# Side-chain replacements in a minibinder against a YCII-related protein

The target is a YCII-related domain-containing protein from Chitinibacteraceae.

Target sequence: MRYIVRFHDRPDTAALRHEVLAAHLAWLEQHRDQVLVAGSLWPEAAERAEGGLWIVEADSEAAIRDWMQTDPFWTCGLRASVEIFRWRKAFPERNVAV

Starting minibinder: GKMSIEVYKFPKSGSPYIVQLVRVKREKSDGKYKVDFYLFAQKEGDDEAVLLVTEEDDKLYTDEEAEKLFEEKKKYYEKADLENN

In silico complex, binder last:
């Protein structure tokens, strides 16, 4: 099944994020069969990322919540919360590189 | 399975980038680990990094072998960086 995973970050964490980023990217690369797309969320006027968004292929929301526990961004305390939704394309035949 | 992620940083010769060697160690059976490496370049202060190298392999290592391998990779990539300047 396809999911959207949306993270909200704790305030005042830019330095923490910078320190942990390489470990997080390695974790994402290792999970690339599940986390198909990953990126940071920047409010329009923000100079720093304030969250994250994943497009995920997984068997269940419970599975995602289980394996995401080892993500360095989660374990270091960067993420304040997570929301997980099943997601479907409006145009199932359209494939876009992103 | 237990997972650990360790990072070794060194400055890239002649550039504003910091190179980061990341070891991901994941237990696959009692005392035996899958050990993967990733090399990133990141400018100081940047929120983004460039993936330079991916080294993934299915061989299993003990804890001691994983530490030895990490030390070998640190030396290898630092030497490779110096030789490219």
């Amino acid at each position: 099944m396809r999911y959207i995973v949306r993270f909200h970050d704790r305030p005042d964490t830019a330095a923490l994020r910078h320190e942990v980023l390489a470990a997080h990217l390695a974790w994402l690369e290792q999970h690339r069969d599940q986390v198909l797309v990953a990126g940071s969320l920047w409010p329009e006027a923000a100079e720093r990322a304030e969250g994250g968004l994943w497009i995920v292929e997984a068997d269940s929301e419970a599975a995602i919540r289980d394996w995401m526990q080892t993500d360095p961004f989660w374990t270091c305390g960067l993420r304040a919360s997570v929301e997980i939704f099943r997601w479907r394309k409006a145009f199932p035949e359209r494939n876009v590189a992103v | 399975g237990k997972m650990s992620i360790e990072v070794y940083k060194f400055p890239k010769s002649g550039s504003p980038y910091i190179v980061q060697l990341v070891r991901v160690k994941r237990e696959k059976s009692d005392g035996k680990y899958k050990v993967d490496f990733y090399l990133f370049a990141q400018k100081e202060g940047d929120d983004e990094a460039v993936l330079l190298v991916t080294e993934e392999d299915d061989k299993l290592y003990t804890d001691e072998e994983a530490e030895k391998l990490f030390e070998e990779k640190k030396k290898y990539y630092e030497k490779a960086d110096l030789e490219n300047n």

All structures and binding effects described here come from computation, and none has been measured.

## Phe40Asn

The Phe40Asn mutant is expected to be a weaker binder than the starting design. On the binder's third strand, Phe40 rests against Ala22, Leu25 and Ala26 of a target helix, whereas asparagine only grazes the first two. A small polar group probably covers this nonpolar patch poorly, and a new hydrogen bond from binder Tyr38 to target Gln30 does not make up the difference.

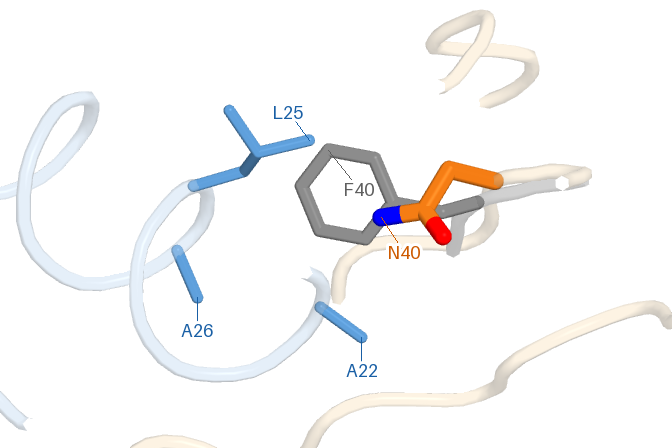
Phe40Asn beside target Ala22, Leu25 and Ala26, with the old side chain in gray, the new one in orange and target residues in blue. Only one of the repeated predictions is pictured each time, with dashes for its possible hydrogen bonds; the text counts only contacts that most of the models share.

## Gly45Asn

Gly45Asn leaves predicted binding about the same. This binder loop position only brushes target His18 with either residue, so the added amide appears to find no partner. Binder Met3 loses its contact with target Trp27 at no evident cost. The starting design remains the current lead.

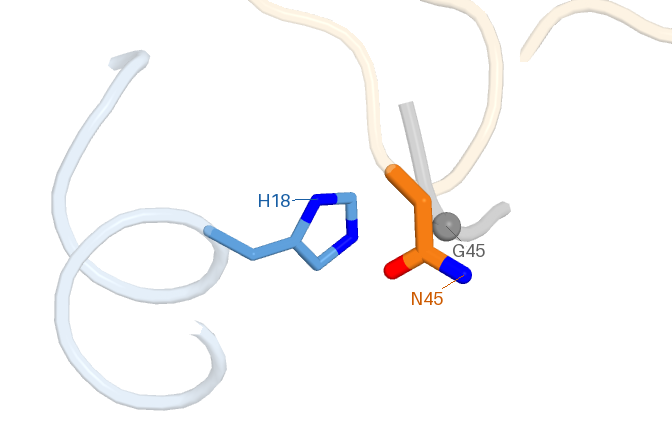
Gly45Asn near target His18.

## Val22Trp

For Val22Trp, the predicted effect is strongly negative. Val22, on the binder's second strand, sits against target Ala22 and Ala26. The mutant cannot be placed reliably on the target, so its contacts are unknown. A plausible reading is that the strand lies too close to the helix to admit a bulky indole ring.

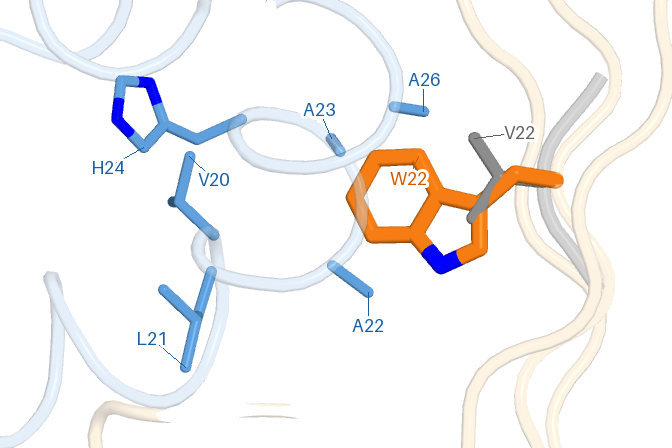
Val22Trp laid onto the earlier design's pose, with target Val20 through His24 and Ala26.

## Phe40Tyr

Phe40Tyr comes out ahead in the prediction and becomes the current lead. The ring still lies against target Ala22 and Leu25, and the residue now forms hydrogen bonds to the backbone of target Leu25 and Ala26. Tyrosine seems to suit this spot because it keeps the aromatic cover that asparagine lacks while adding a hydroxyl as an anchor.

Other binder residues may share in the gain: Arg26 and Tyr38 acquire hydrogen bonds to target Gln30, and Gln42 acquires one to the backbone of target His18.

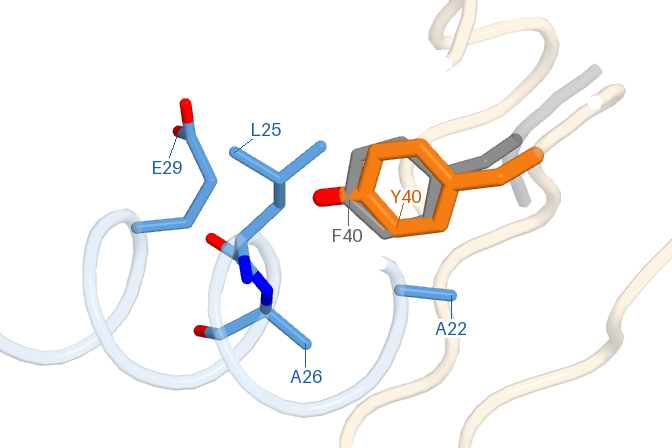
Phe40Tyr with target Ala22, Leu25, Ala26 and Glu29.

## Ala49Lys

Introduced into the Tyr40 lead, Ala49Lys is predicted to diminish binding sharply. The binder's loop alanine makes only glancing contact with target Leu21 and Leu25. The mutant docks differently, with Lys49 lying against target Trp74 and hydrogen bonding to its backbone, while the lysine's own backbone bonds to target Arg10 and Ala80. These contacts belong to another binding arrangement, so they should not be read as additions to the existing interface.

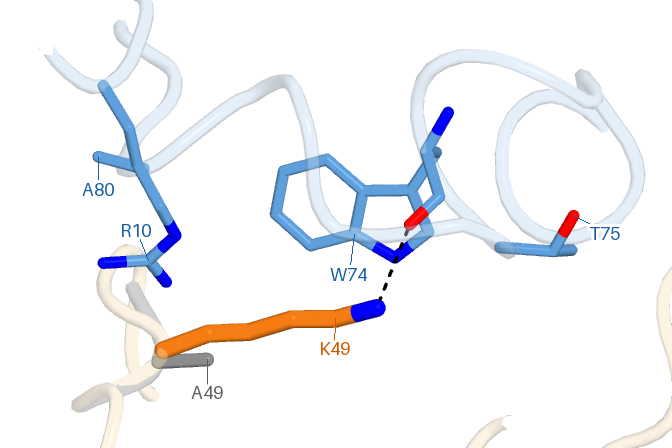
Ala49Lys with the old binder laid onto the new pose, beside target Arg10, Trp74, Thr75 and Ala80.

## Glu48Val

The prediction hardly moves with Glu48Val. Both glutamate and valine at this binder loop position only skim target Leu21. Exchanging a charge for a nonpolar group probably matters little when the side chain buries so little target surface, and the replacement is not kept.

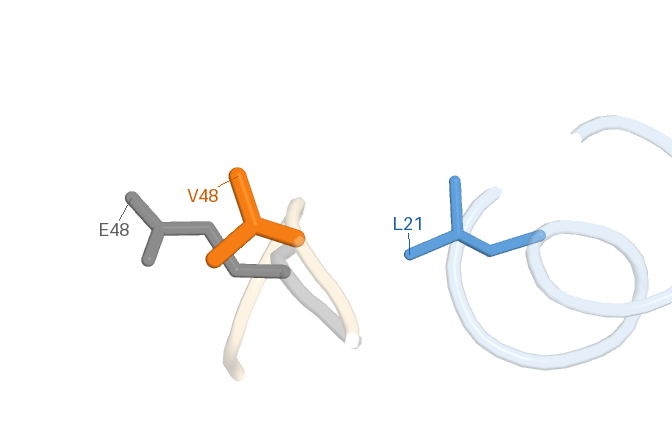
Glu48Val next to target Leu21.

## Tyr38Phe

Tyr38Phe comes out behind the current lead in the prediction. On the binder's third strand, either ring lies against target Ala26 and Glu29, but phenylalanine lacks the hydroxyl that bonds to target Gln30. Binder Arg26 also loses its bond to Gln30, while binder Met3 regains contact with target Trp27. Since the ring contacts survive, the missing hydroxyl is the likeliest cause.

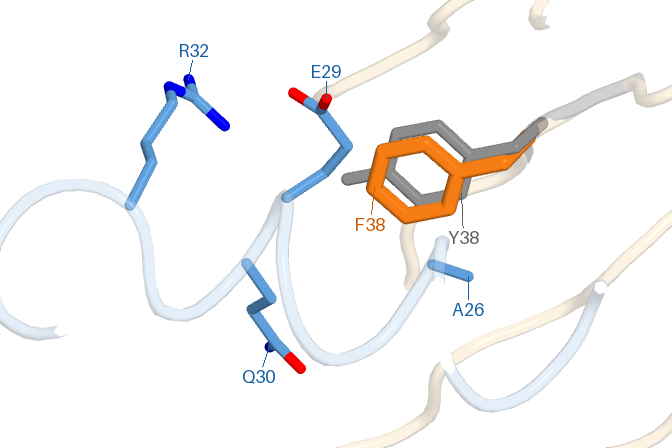
Tyr38Phe among target Ala26, Glu29, Gln30 and Arg32.

## Asp47Glu

Asp47Glu is expected to bind about as well as the current lead. In the binder loop, Asp47 makes a salt bridge and a backbone hydrogen bond with target Arg17 and touches target Trp42. The longer glutamate keeps these, adds close contact with target Arg17 and Arg48, and bonds to the backbone of target Ala49. Meanwhile, the bond from binder Arg26 to target Gln30 disappears. Extra contacts need not bring a net gain, and Asp47 stays.

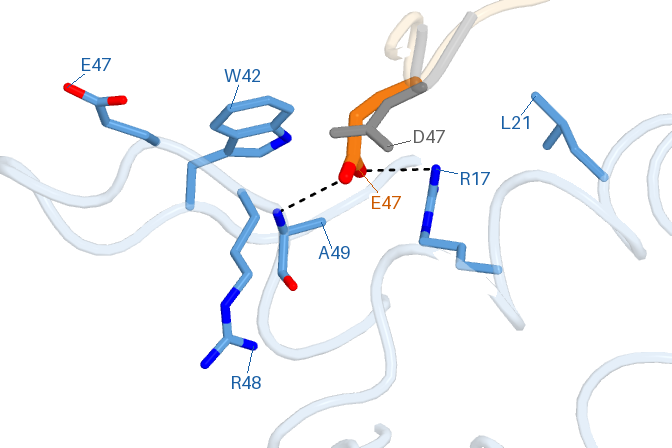
Binder Asp47Glu with target Arg17, Leu21, Trp42, Glu47, Arg48 and Ala49.

## Tyr38Glu

The Tyr38Glu mutant is expected to be a much weaker binder. Glutamate still reaches target Ala26 and Glu29, but the hydrogen bond to target Gln30 is gone, as is the bond from binder Tyr40 to the backbone of target Leu25. Removing the ring and placing a negative charge beside target Glu29 may explain why this costs more than phenylalanine does.

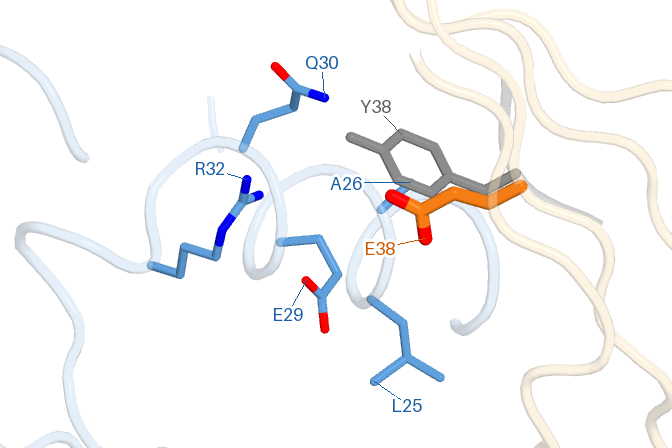
Tyr38Glu facing target Leu25, Ala26, Glu29, Gln30 and Arg32.

## Tyr40Ser

Tyr40Ser has a negative predicted effect. Serine scarcely reaches target Ala22 and gives up the tyrosine's contacts with target Leu25 and Ala26, including the hydrogen bonds to their backbone. Binder Tyr38 also loses its bond to target Gln30, and new contacts from binder Met3 and Val22 do not compensate. A hydroxyl here apparently needs the ring to carry it to the helix and cover the surface in between.

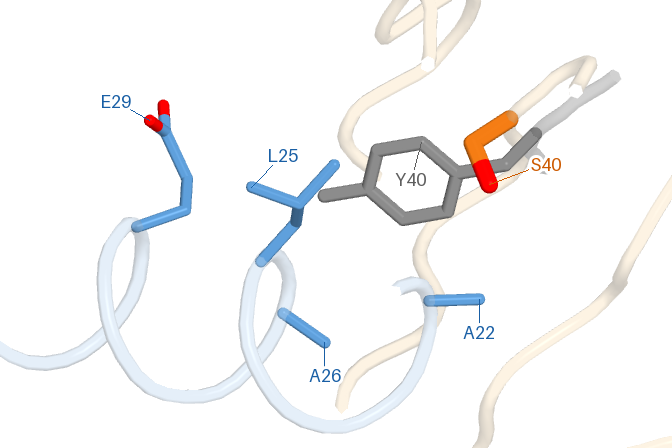
Tyr40Ser beside target Ala22, Leu25, Ala26 and Glu29.

## Ile5Ser

Ile5Ser is predicted to diminish binding. From the binder's first strand, Ile5 nestles against a nonpolar cluster formed by target Ala23, Trp27 and Pro72. Serine loses Trp27 and retains only faint contact with the other two, which suggests that hydrophobic bulk matters here. Farther away, binder Tyr40 loses contact with target Ala22, and binder Gln42 loses its hydrogen bonds to target His18.

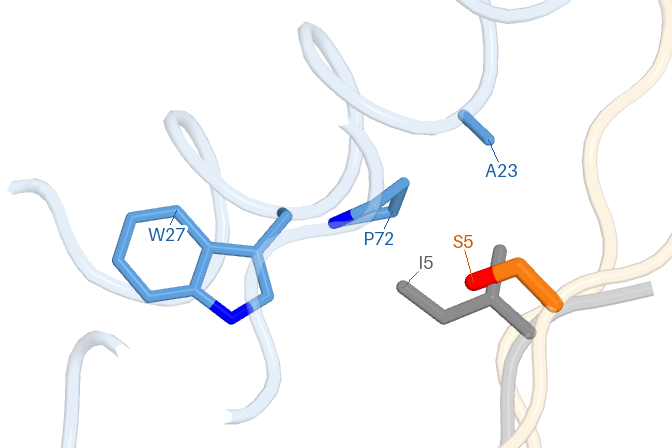
Ile5Ser with target Ala23, Trp27 and Pro72.

## Asp46Ser

With Asp46Ser, predicted binding is essentially unchanged. This binder loop residue bonds to target His18 through its own backbone, which serine can do as well as aspartate. The bond from binder Arg26 to target Gln30 again vanishes without a clear penalty, hinting that it contributes little. The current lead keeps Asp46.

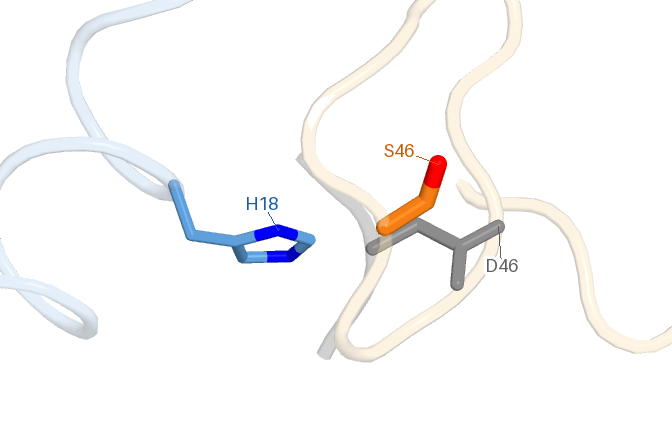
Asp46Ser next to target His18.

## Glu56Lys

The charge reversal Glu56Lys comes out roughly level in the prediction. Glu56, in a binder loop, forms a salt bridge with target Arg32, whereas lysine finds no lasting partner. Binder Tyr40 also loses its bond to the backbone of target Leu25. The contacts do not explain why these losses are tolerated, although salt bridges exposed to water often add little.

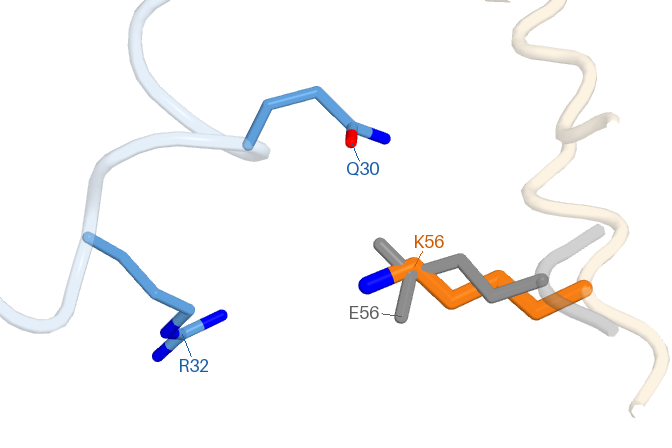
Glu56Lys near target Gln30 and Arg32.

## Val22Ile

Val22Ile falls behind the current lead in the prediction. Isoleucine retains the valine's contacts with target Ala22 and Ala26 and also reaches target Ala23. However, binder Ile5 loses its own contact with Ala23, binder Tyr40 its bond to the Ala26 backbone, and binder Arg26 its bond to target Gln30. Together with the tryptophan result, this suggests a tight space in which even one extra carbon disturbs the neighbors.

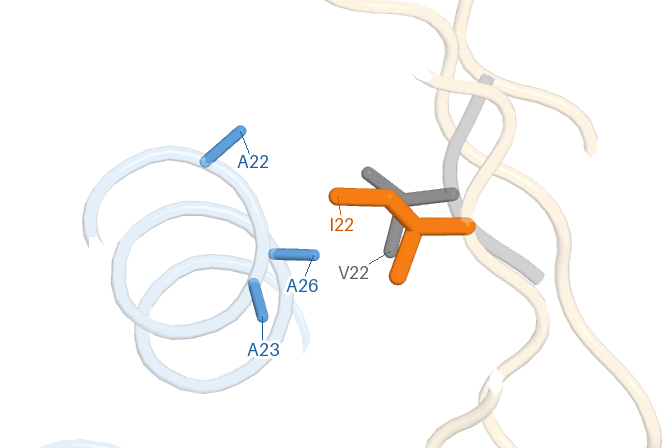
Val22Ile against target Ala22, Ala23 and Ala26.

## Glu56Gln

The predicted effect of Glu56Gln is neutral. The uncharged amide gives up the salt bridge with target Arg32 and only brushes target Gln30. As neither removing nor reversing the charge makes much difference, that bridge appears dispensable. Glu56 stays in the current lead.

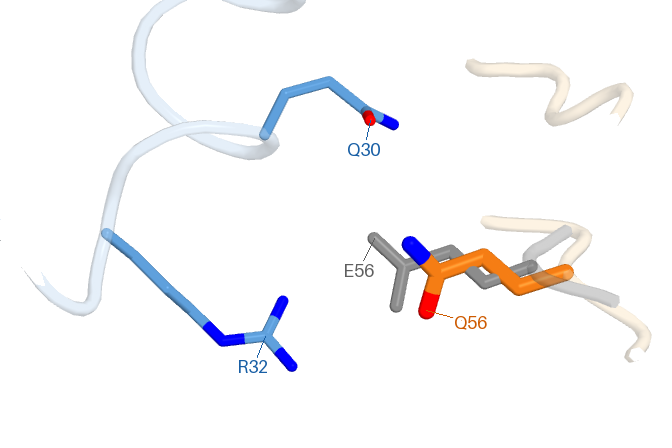
Glu56Gln with target Gln30 and Arg32.

## Gln20Ser

Gln20Ser is predicted to boost binding, and the current lead becomes Gln20Ser+Phe40Tyr. On the binder's second strand, glutamine rests on target Ala22, which serine hardly reaches. The new contacts arise on the first strand, where binder Val7 meets target Ala23 and binder Lys9 bonds to the backbone of target Glu19. Hydrogen bonds from binder Arg26 to target Gln30 and from binder Gln42 to the target His18 side chain are lost.

The shorter side chain may let the sheet settle more comfortably against the helix, so that a residue helps while making less contact itself.

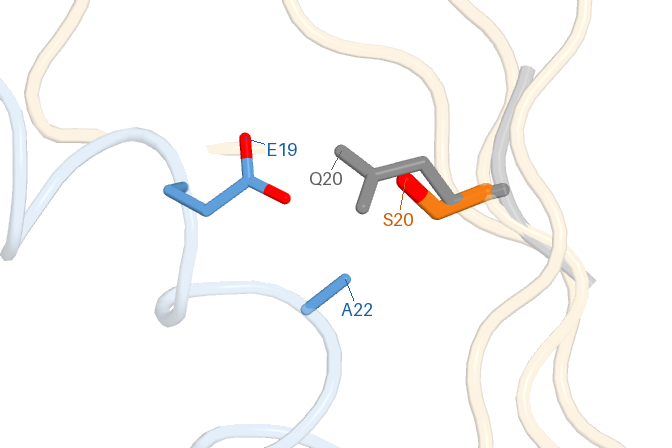
Gln20Ser beside target Glu19 and Ala22.

## Asp46Ser

Tried again, now on Gln20Ser+Phe40Tyr, Asp46Ser makes no appreciable difference to predicted binding. This time the backbone hydrogen bond to target His18 gives way to a marginal contact. Neither the carboxylate nor that bond seems essential, and the replacement is not carried forward.

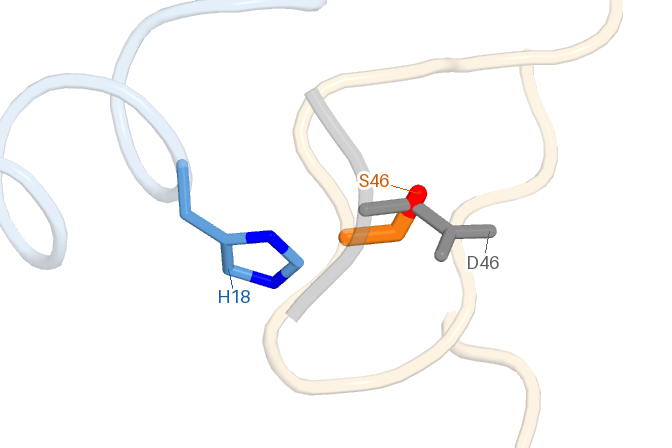
Asp46Ser and target His18.

## Gln42Tyr

Gln42Tyr is expected to give a weaker binder than the current lead. On the binder's third strand, Gln42 fits against target His18 and Leu21 and bonds to the His18 backbone. Tyrosine preserves the hydrogen bond but loses the close fit against both residues. Its rigid ring probably follows this surface less well than the slender, flexible glutamine.

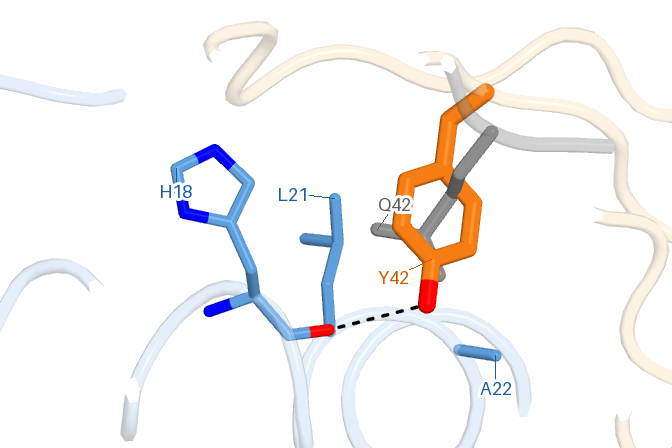
Gln42Tyr with target His18, Leu21 and Ala22.

## The resulting design

The best design overall is Gln20Ser+Phe40Tyr. It comes out far ahead of the starting minibinder in the prediction, and its interface is modelled with confidence.

Final sequence: GKMSIEVYKFPKSGSPYIVSLVRVKREKSDGKYKVDFYLYAQKEGDDEAVLLVTEEDDKLYTDEEAEKLFEEKKKYYEKADLENN

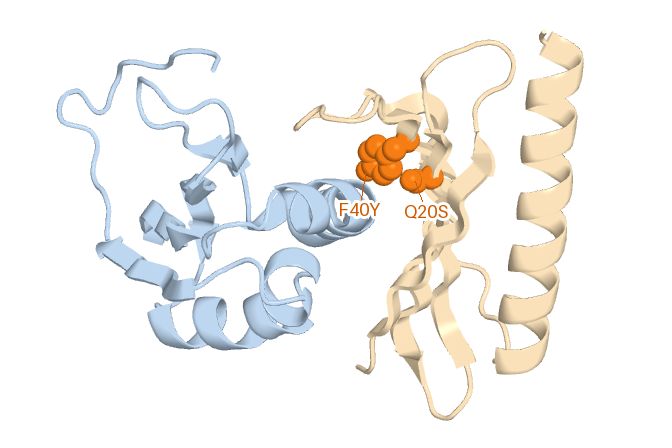
The whole final complex, with the target in pale blue, the binder in pale orange and the Gln20Ser+Phe40Tyr side chains as orange spheres.

## What this target wants from a binder

The predictions favor a sheet fitted closely to the target's helical surface from Arg17 to Gln30. Tyrosine is preferred at binder positions 38 and 40, where the rings cover target Ala22, Leu25, Ala26 and Glu29 and the hydroxyls can bond to Gln30 and the helix backbone. Binder position 5 favors a hydrophobic side chain against target Ala23, Trp27 and Pro72. Near target Ala22, compact residues do best, with serine at binder position 20 and valine at 22, while glutamine suits position 42.

The predictions argue against enlarging binder Val22, placing small polar residues at 5 or 40, removing the hydroxyl or introducing an acid at 38, and putting tyrosine at 42 or lysine at 49. Binder loop positions 45, 46, 48 and 56 tolerate the replacements tried without benefiting from them. Position 47 accepts either acidic residue opposite target Arg17, although whether it needs the charge remains untested.